# Side-chain replacements in a nanobody against TsaE

The target was the tRNA threonylcarbamoyladenosine biosynthesis protein TsaE from Actinomycetota.

Target sequence: MILRETGVDLERLEEIGRRLAQVLRPGDVVLLFGPLGAGKTTLIRVVARALGVTDTVRSPSFTIANIYSGAVTVNHLDLYRLEGIEAEDALALEEYLTADAVVLIEWPEAGRDRLEEPTFEIHLEHESLQTRSVRVEAGSEAGAARWAAADPGEGGL

Starting nanobody, numbered sequentially along the chain: EVQLVESGGGLVQPGGSLTLSCAASGSGFSINAMAWYRQAPGKKRELVAEIYSEGVTNYMDSVKGRFTISRDNAKNSVYLQMNSLRAEDTAVYYCAADTYNPRDGRGFHWGQGTLVTVSS

Modelled complex:
């Protein structure tokens, strides 16, 4: 657990997204969990914009991915409609997990078995009309170190 | 519960036209996006066209310029205008919807399909 916040409004969510964008590198995979309207696509939009994407960012509904061009390639996946990963779907999913892209995945549950080592996991939950709770977990020591370097922590603890 | 009902399929000559319709029924839901898929005999179901609530559309390459997807939000309906039909367009066409219901959350729904046959 590298971040746990409550009372997260839109401005704070945008700050979290910008910090995430600072630490992301090509080849990184980010899984976003949470119910509809919890802020997953909003967070992805902030991250993509900070990575230089100018395309309209929206969750894919009927395809597995949208691909955006920025300073790096951003692959935005939505696995909601997959009820399980069959072999053909697994090959399509792996096509988007490339070393030259940042991969952002909404609704990752159906593909979880193929997404064993994400760089970060982000969990969003509703609190109120205006606020969310946010948890960020690093999938590796390297990811945790990159997160810590972007916000090096408090000097008085 | 959301139900999708397609209509407008049939037999048409090459170069002909058809309009497919799909109506979503039920209560307490909104529609984020609607789409048409098709499945030819012995082939996988494939996305033909999609339309989002804000009007953005996407098409598979082989139908671009020939097919037009549209929606009527007041009727919760989606349409596929198919022009310049080819034998390769022969398939069962399925309507799909990505919905939201505050009680049940996000949902993904299919229609029963309508057959389009393009043959002389």
């Amino acid at each position: 657990m590298i971040l746990r916040e409550t009372g997260v409004d839109l401005e704070r969510l945008e700050e979290i997204g910008r910090r995430l964008a600072q630490v992301l590198r090509p080849g990184d995979v980010v899984l976003l969990f949470g119910p509809l309207g919890a802020g997953k696509t909003t967070l992805i939009r902030v991250v993509a914009r900070a990575l230089g994407v100018t395309d309209t960012v929206r969750s894919p509904s009927f395809t597995i991915a949208n691909i955006y061009s920025g300073a790096v390639t951003v692959n935005h996946l939505d696995l909601y409609r997959l009820e399980g990963i069959e072999a053909e779907d697994a090959l399509a999913l792996e096509e988007y997990l490339t070393a030259d892209a940042v991969v952002l995945i909404e609704w990752p549950e159906a593909g979880r078995d193929r997404l064993e080592e994400p760089t970060f996991e982000i969990h969003l939950e509703h609190e109120s009309l205006q606020t969310r709770s946010v948890r960020v977990e690093a999938g590796s020591e390297a990811g945790a170190a990159r997160w810590a370097a972007a916000d090096p922590g408090e000097g008085g603890l | 519960e959301v139900q999708l009902v397609e209509s407008g399929g049939g037999l048409v000559q090459p170069g002909g036209s058809l309009t497919l319709s799909c109506a979503a029924s039920g209560s307490g839901f909104s529609i984020n996006a609607m789409a048409w898929y098709r499945q030819a005999p012995g082939k996988k179901r494939e996305l033909v066209a999609e339309i989002y609530s804000e009007g953005v559309t996407n098409y598979m390459d082989s139908v671009k310029g020939r097919f037009t997807i549209s929606r009527d939000n007041a009727k919760n309906s989606v349409y596929l205008q198919m022009n310049s039909l080819r034998a390769e367009d022969t398939a069962v066409y399925y309507c799909a919807a990505d919905t939201y219901n505050p009680r049940d959350g996000r949902g993904f729904h299919w229609g029963q399909g309508t057959l389009v046959t393009v043959s002389s």

All structures and effects on binding described here came from computation, and none was measured.

## Round 1: A35Y

The binder's A35, in CDR1, lay against the target's F62 and was replaced with tyrosine. In essence, A35Y pushed predicted binding sharply downward. The variant could not be placed reliably on the target, probably because the tyrosine ring claimed space that alanine had left for F62. The starting design remained the baseline.

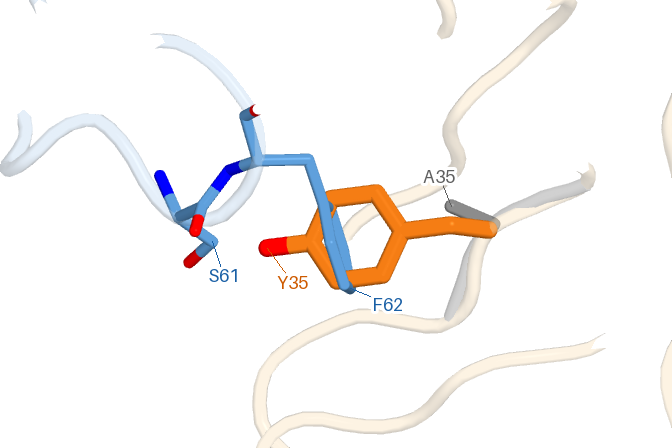
A35Y laid onto the earlier design's pose near target S61 and F62, with the old side chain gray, the new one orange and target residues blue. In every panel, a dashed line is a polar contact in that particular model; a bond that most other predictions lack is treated as absent in the text.

## Round 2: D98N/F108S

Both replacements fell in CDR3, where D98 hydrogen-bonded to target S61 and touched F62, while F108 rested on target F62 and R81. The D98N/F108S variant was predicted to bind the target far worse and was dropped. No dependable binding geometry emerged. Losing the charge, the aromatic ring or both could have been responsible.

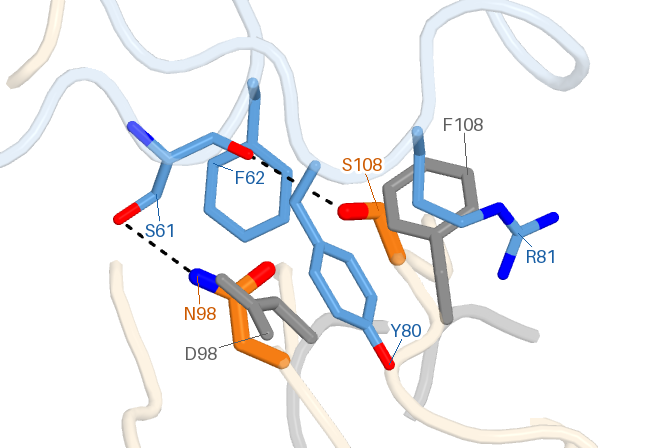
D98N/F108S with target S61, F62, Y80 and R81.

## Round 3: D98S/R106M

Binder D98, the partner of target S61, became serine. R106, also in CDR3, became methionine; it had formed a salt bridge with target D78, a backbone hydrogen bond to Y80, and contacts with Y80 and W107. In the model, D98S/R106M rendered the binder far less potent at binding the target, so the baseline stood. The complex was too uncertain to interpret. Methionine cannot form a salt bridge and serine has less reach than aspartate, but their effects could not be separated.

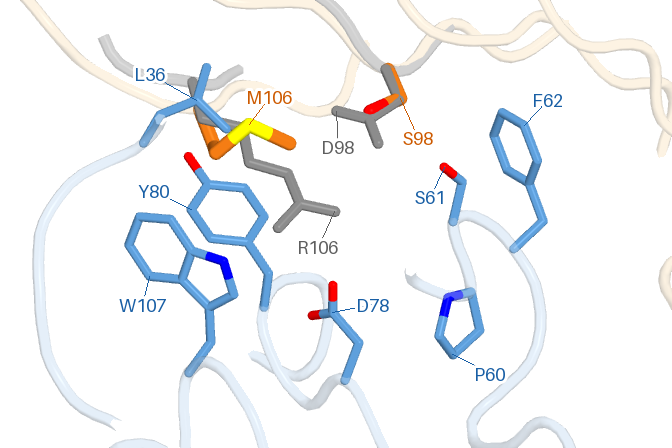
D98S/R106M laid onto the earlier design's pose, among target residues including S61, F62, D78, Y80 and W107.

## Round 4: N101G

N101, a CDR3 residue with no persistent target contact, became glycine. For the N101G variant, the predicted affinity improved greatly, and it became the baseline.

Glycine made no lasting contact either, but the interface shifted elsewhere. Binder E50 took over from Y37 in hydrogen-bonding to the backbone of target F62, and also bonded to T63. Binder F108 gained packing against target S61 as D98 lost it, and binder R106 parted from target W107. Glycine permits backbone angles that most residues disfavor, so it may have let the loop settle more comfortably.

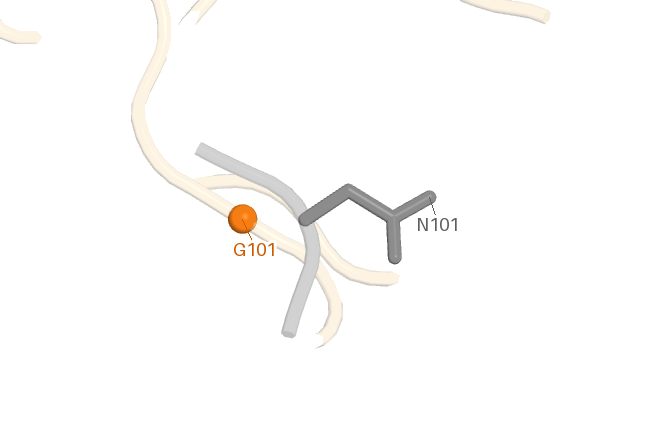
N101G, with no target residue near enough to be drawn.

## Round 5: M34F/E54D

M34 in CDR1 only grazed target F62, while E54 in CDR2 formed a salt bridge with target R58. When M34F/E54D was modeled, it appeared to enhance binding, and both replacements were carried forward.

F34 still only grazed the target, D54 kept the salt bridge, and binder D98 regained its packing against target S61. The shorter acid may have suited R58 better, or phenylalanine may have firmed up the nanobody's core. This round alone could credit neither.

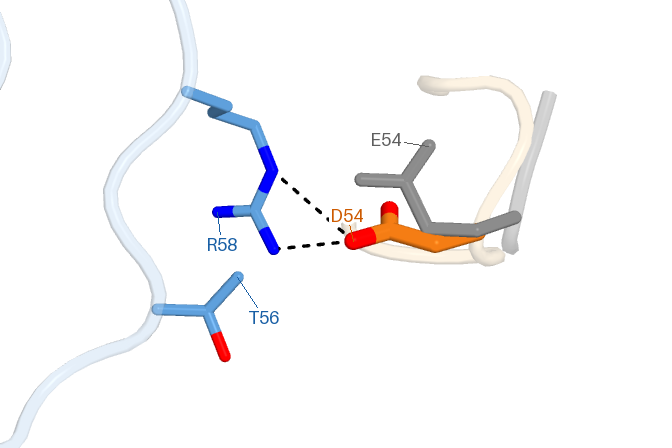
E54D with target T56 and R58.

## Round 6: A96L

A96, at the base of CDR3, touched target F62 and was replaced with leucine. Put simply, A96L drove computed binding steeply downward, and it was discarded. The model found no convincing arrangement of the two proteins. The larger, branched side chain probably crowded the space occupied by F62.

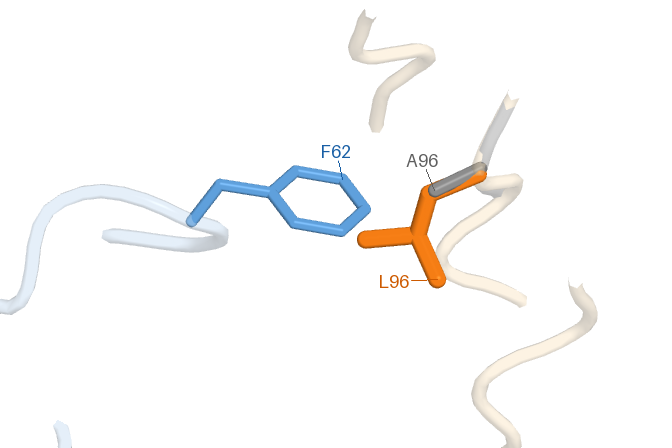
A96L laid onto the earlier design's pose beside target F62.

## Round 7: Y52W/D104F

Y52 in CDR2 lay against target R58, P60 and S61 and hydrogen-bonded to the S61 backbone. D104 in CDR3 lightly brushed target L36 and H126. The Y52W/D104F variant was predicted to bind much worse, leaving the baseline unchanged.

Its contacts could not be assigned with confidence. Tryptophan is bulkier than tyrosine and lacks its hydroxyl, while phenylalanine removed a charge from the loop. Either change might have disturbed the fit.

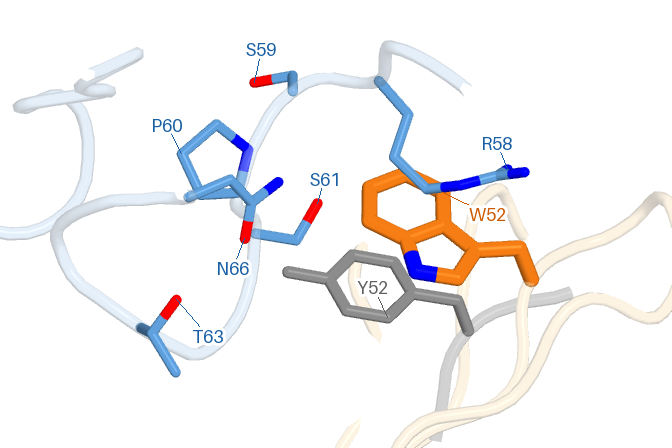
Y52W among target residues including R58, P60 and S61.

## Round 8: D54E

Binder D54, salt-bridged to target R58, was returned to glutamate while F34 stayed in place. D54E rendered the binder less potent in predicted binding, so aspartate was retained.

The salt bridge survived, and the contacts therefore did not explain the difference. The comparison did isolate a preference for aspartate, perhaps because a shorter side chain gives up less freedom on pairing with arginine.

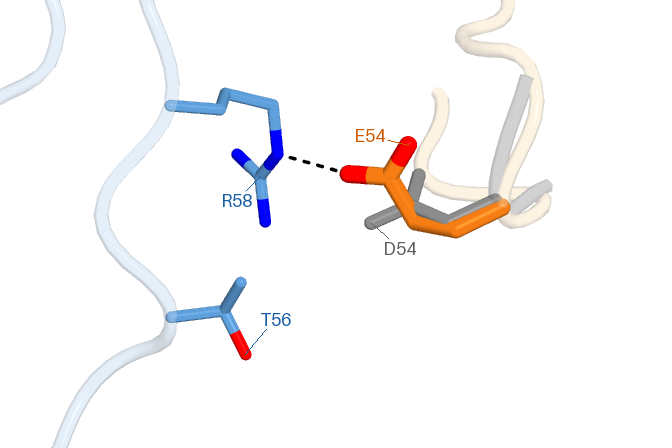
D54E with target T56 and R58.

## Round 9: F108H

Binder F108, nestled among target S61, F62, Y80 and R81, became histidine. For the F108H variant, the computed affinity declined, and the baseline was kept. Histidine held on to F62, Y80 and R81 but lost S61. Its smaller, more polar ring probably covered this partly aromatic surface less well.

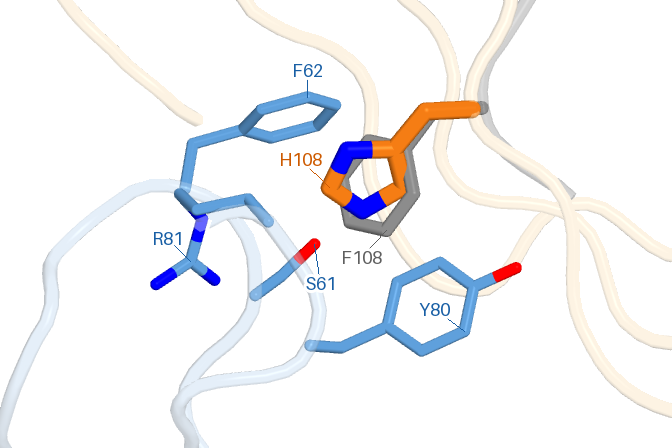
F108H with target S61, F62, Y80 and R81.

## Round 10: G107Q/F108H

The same replacement of F108 was combined with glutamine at neighboring G107, which had only skimmed target Y80. The model of G107Q/F108H suggested impaired binding relative to the baseline, and neither replacement was adopted.

H108 again lacked the contact with target S61, and Q107 hardly engaged Y80. Binder R106 recovered its contact with target W107, but apparently this did not make up for the loss of phenylalanine.

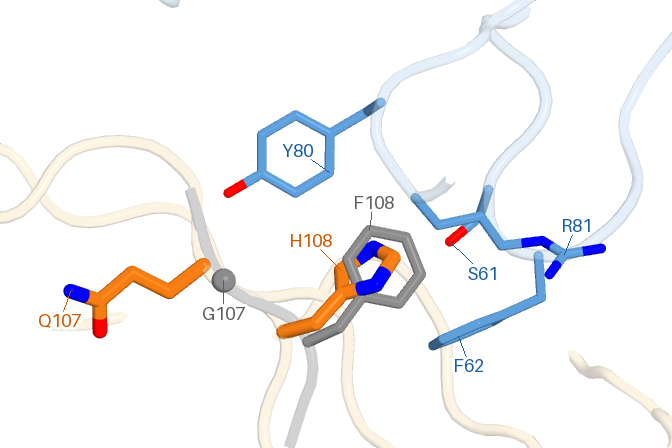
G107Q/F108H with target S61, F62, Y80 and R81.

## Round 11: D98N

Binder D98, which hydrogen-bonded to target S61 and lay against both S61 and F62, was changed to asparagine on its own. Basically, D98N pushed predicted binding far downward, and aspartate stayed.

No trustworthy complex was obtained. Asparagine is nearly the same size as aspartate, so the negative charge or the pair of hydrogen-bond-accepting oxygens probably mattered. That reading also fitted rounds 2 and 3, both of which removed this carboxylate.

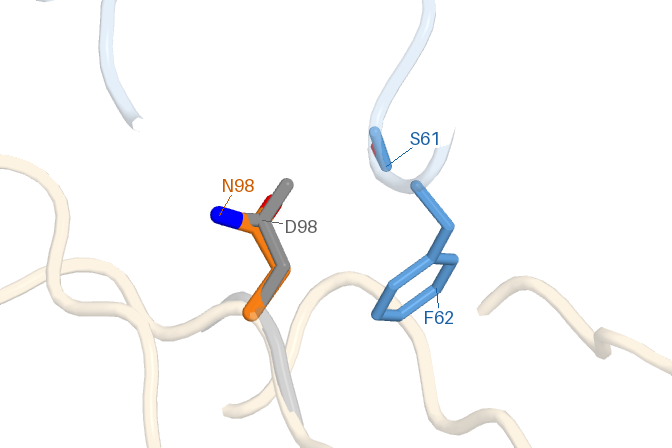
D98N with target S61 and F62.

## Round 12: Y52L

Leucine replaced binder Y52, which spanned target R58, P60 and S61 and bonded to the S61 backbone. The Y52L variant bound the target worse in the prediction and was set aside.

Leucine made only glancing contact with R58 and S61, and the hydrogen bond vanished. Binder D98 and F108 also lost their packing against S61, and binder E50 lost a bond to the backbone of target T63. Tyrosine's ring and hydroxyl seemed to organize this patch, a combination that neither leucine nor tryptophan offers.

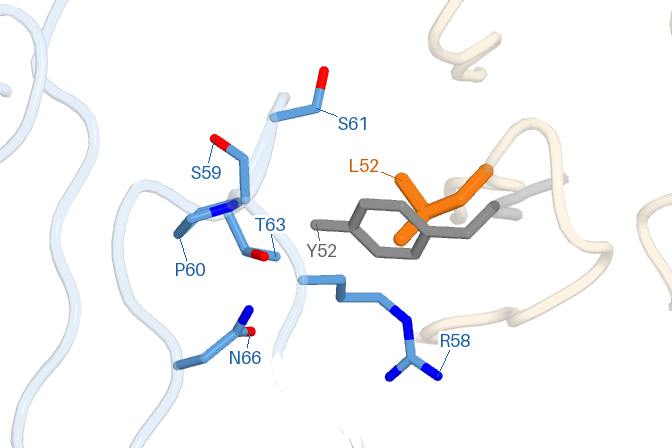
Y52L among target residues including R58, P60, S61 and T63.

## Round 13: A97I

A97 in CDR3, in marginal contact with target F62, became isoleucine. By the calculation, A97I rendered the binder much less potent at binding the target, and the baseline held.

I97 remained marginal to the interface, but binder E50 lost its hydrogen bonds to target F62 and T63. Binder N32 and Y37 instead bonded to target S61 and the F62 backbone, respectively. The added bulk may have distorted the base of CDR3 and shifted how the target sat.

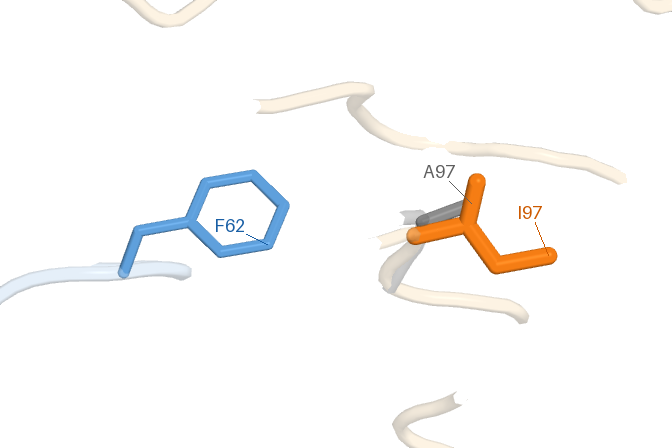
A97I with target F62.

## Round 14: V56F

V56 in CDR2 leaned on target R58 and was replaced with phenylalanine. For the V56F variant, the predicted affinity improved, making it the new baseline.

F56 touched the same residue, so no new partner accounted for the gain. An aromatic ring can lie against arginine's flat, positively charged end, and such a cation–π interaction was a plausible reason.

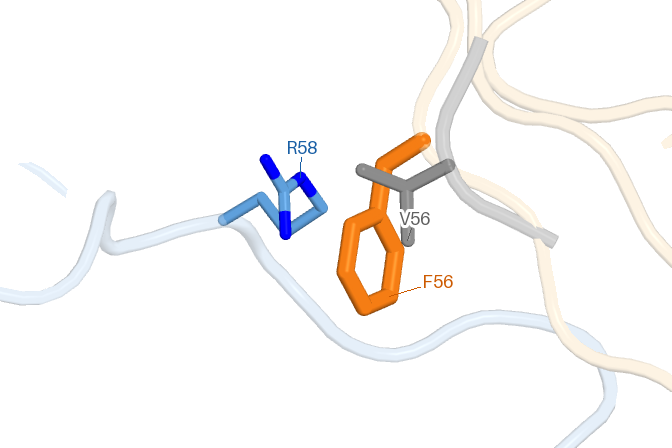
V56F with target R58.

## Round 15: A96L

Binder A96, still against target F62, was again changed to leucine, now with F56 present. Modeled in this setting, A96L appeared to impair binding severely, and it was not kept.

This time the contacts could be read. L96 touched F62, but binder E50 lost its hydrogen bonds to target T63 and the F62 backbone, the latter passing to binder Y37. Binder Y52 also lost target P60. The hydrogen-bond exchange of round 4 was thus reversed, which suggested that leucine had nudged F62 out of position.

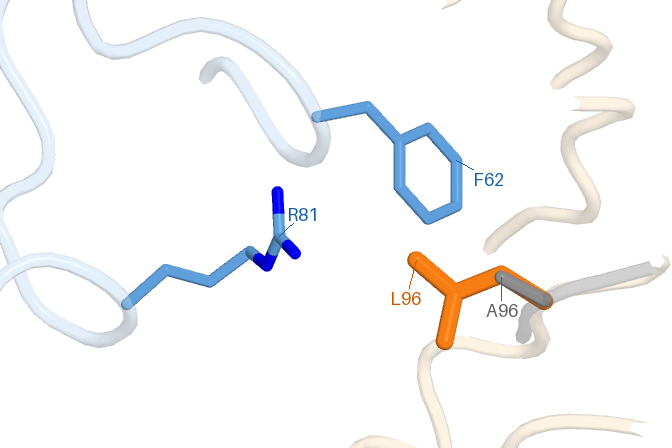
A96L with target F62 and R81.

## The resulting design and the target's preferences

The best design carried M34F/E54D/V56F/N101G. It had a confidently modeled interface and was predicted to bind far better than the start.

Final sequence: EVQLVESGGGLVQPGGSLTLSCAASGSGFSINAFAWYRQAPGKKRELVAEIYSDGFTNYMDSVKGRFTISRDNAKNSVYLQMNSLRAEDTAVYYCAADTYGPRDGRGFHWGQGTLVTVSS

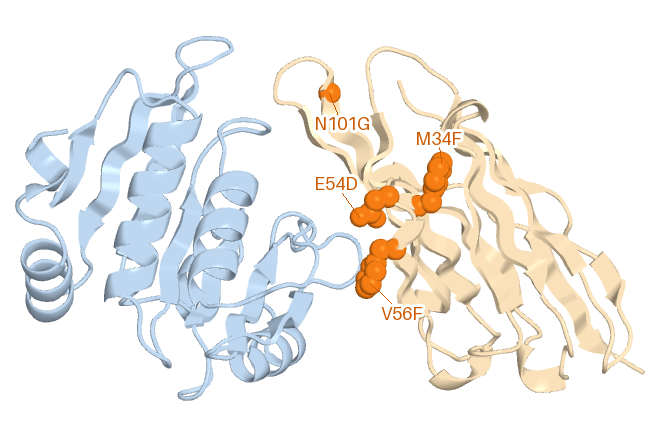
The whole final complex, with the target pale blue, the binder pale orange and the side chains that differ from the start as orange spheres.

The predictions favored a binder that cradled target F62 with A33, A35, Y37, L47, E50, A96, D98 and F108. Within this pocket, positions 35 and 96 did best as alanine and 108 as phenylalanine. Hydrogen bonds from binder E50 to target F62 and T63 accompanied the better designs, and target S61 was best served by tyrosine at 52 and aspartate at 98.

Around the pocket, target R58 favored a short acid at binder position 54 and an aromatic ring at 56, while glycine at 101 apparently helped indirectly. Salt bridges from binder K44 and R106 to target E88 and D78, respectively, persisted, although neither was tested alone. The contribution of M34F likewise remained unresolved.

The predictions argued against adding bulk at binder positions 35, 96 or 97, removing the charge at 98, or exchanging the rings at 52 and 108 for smaller side chains.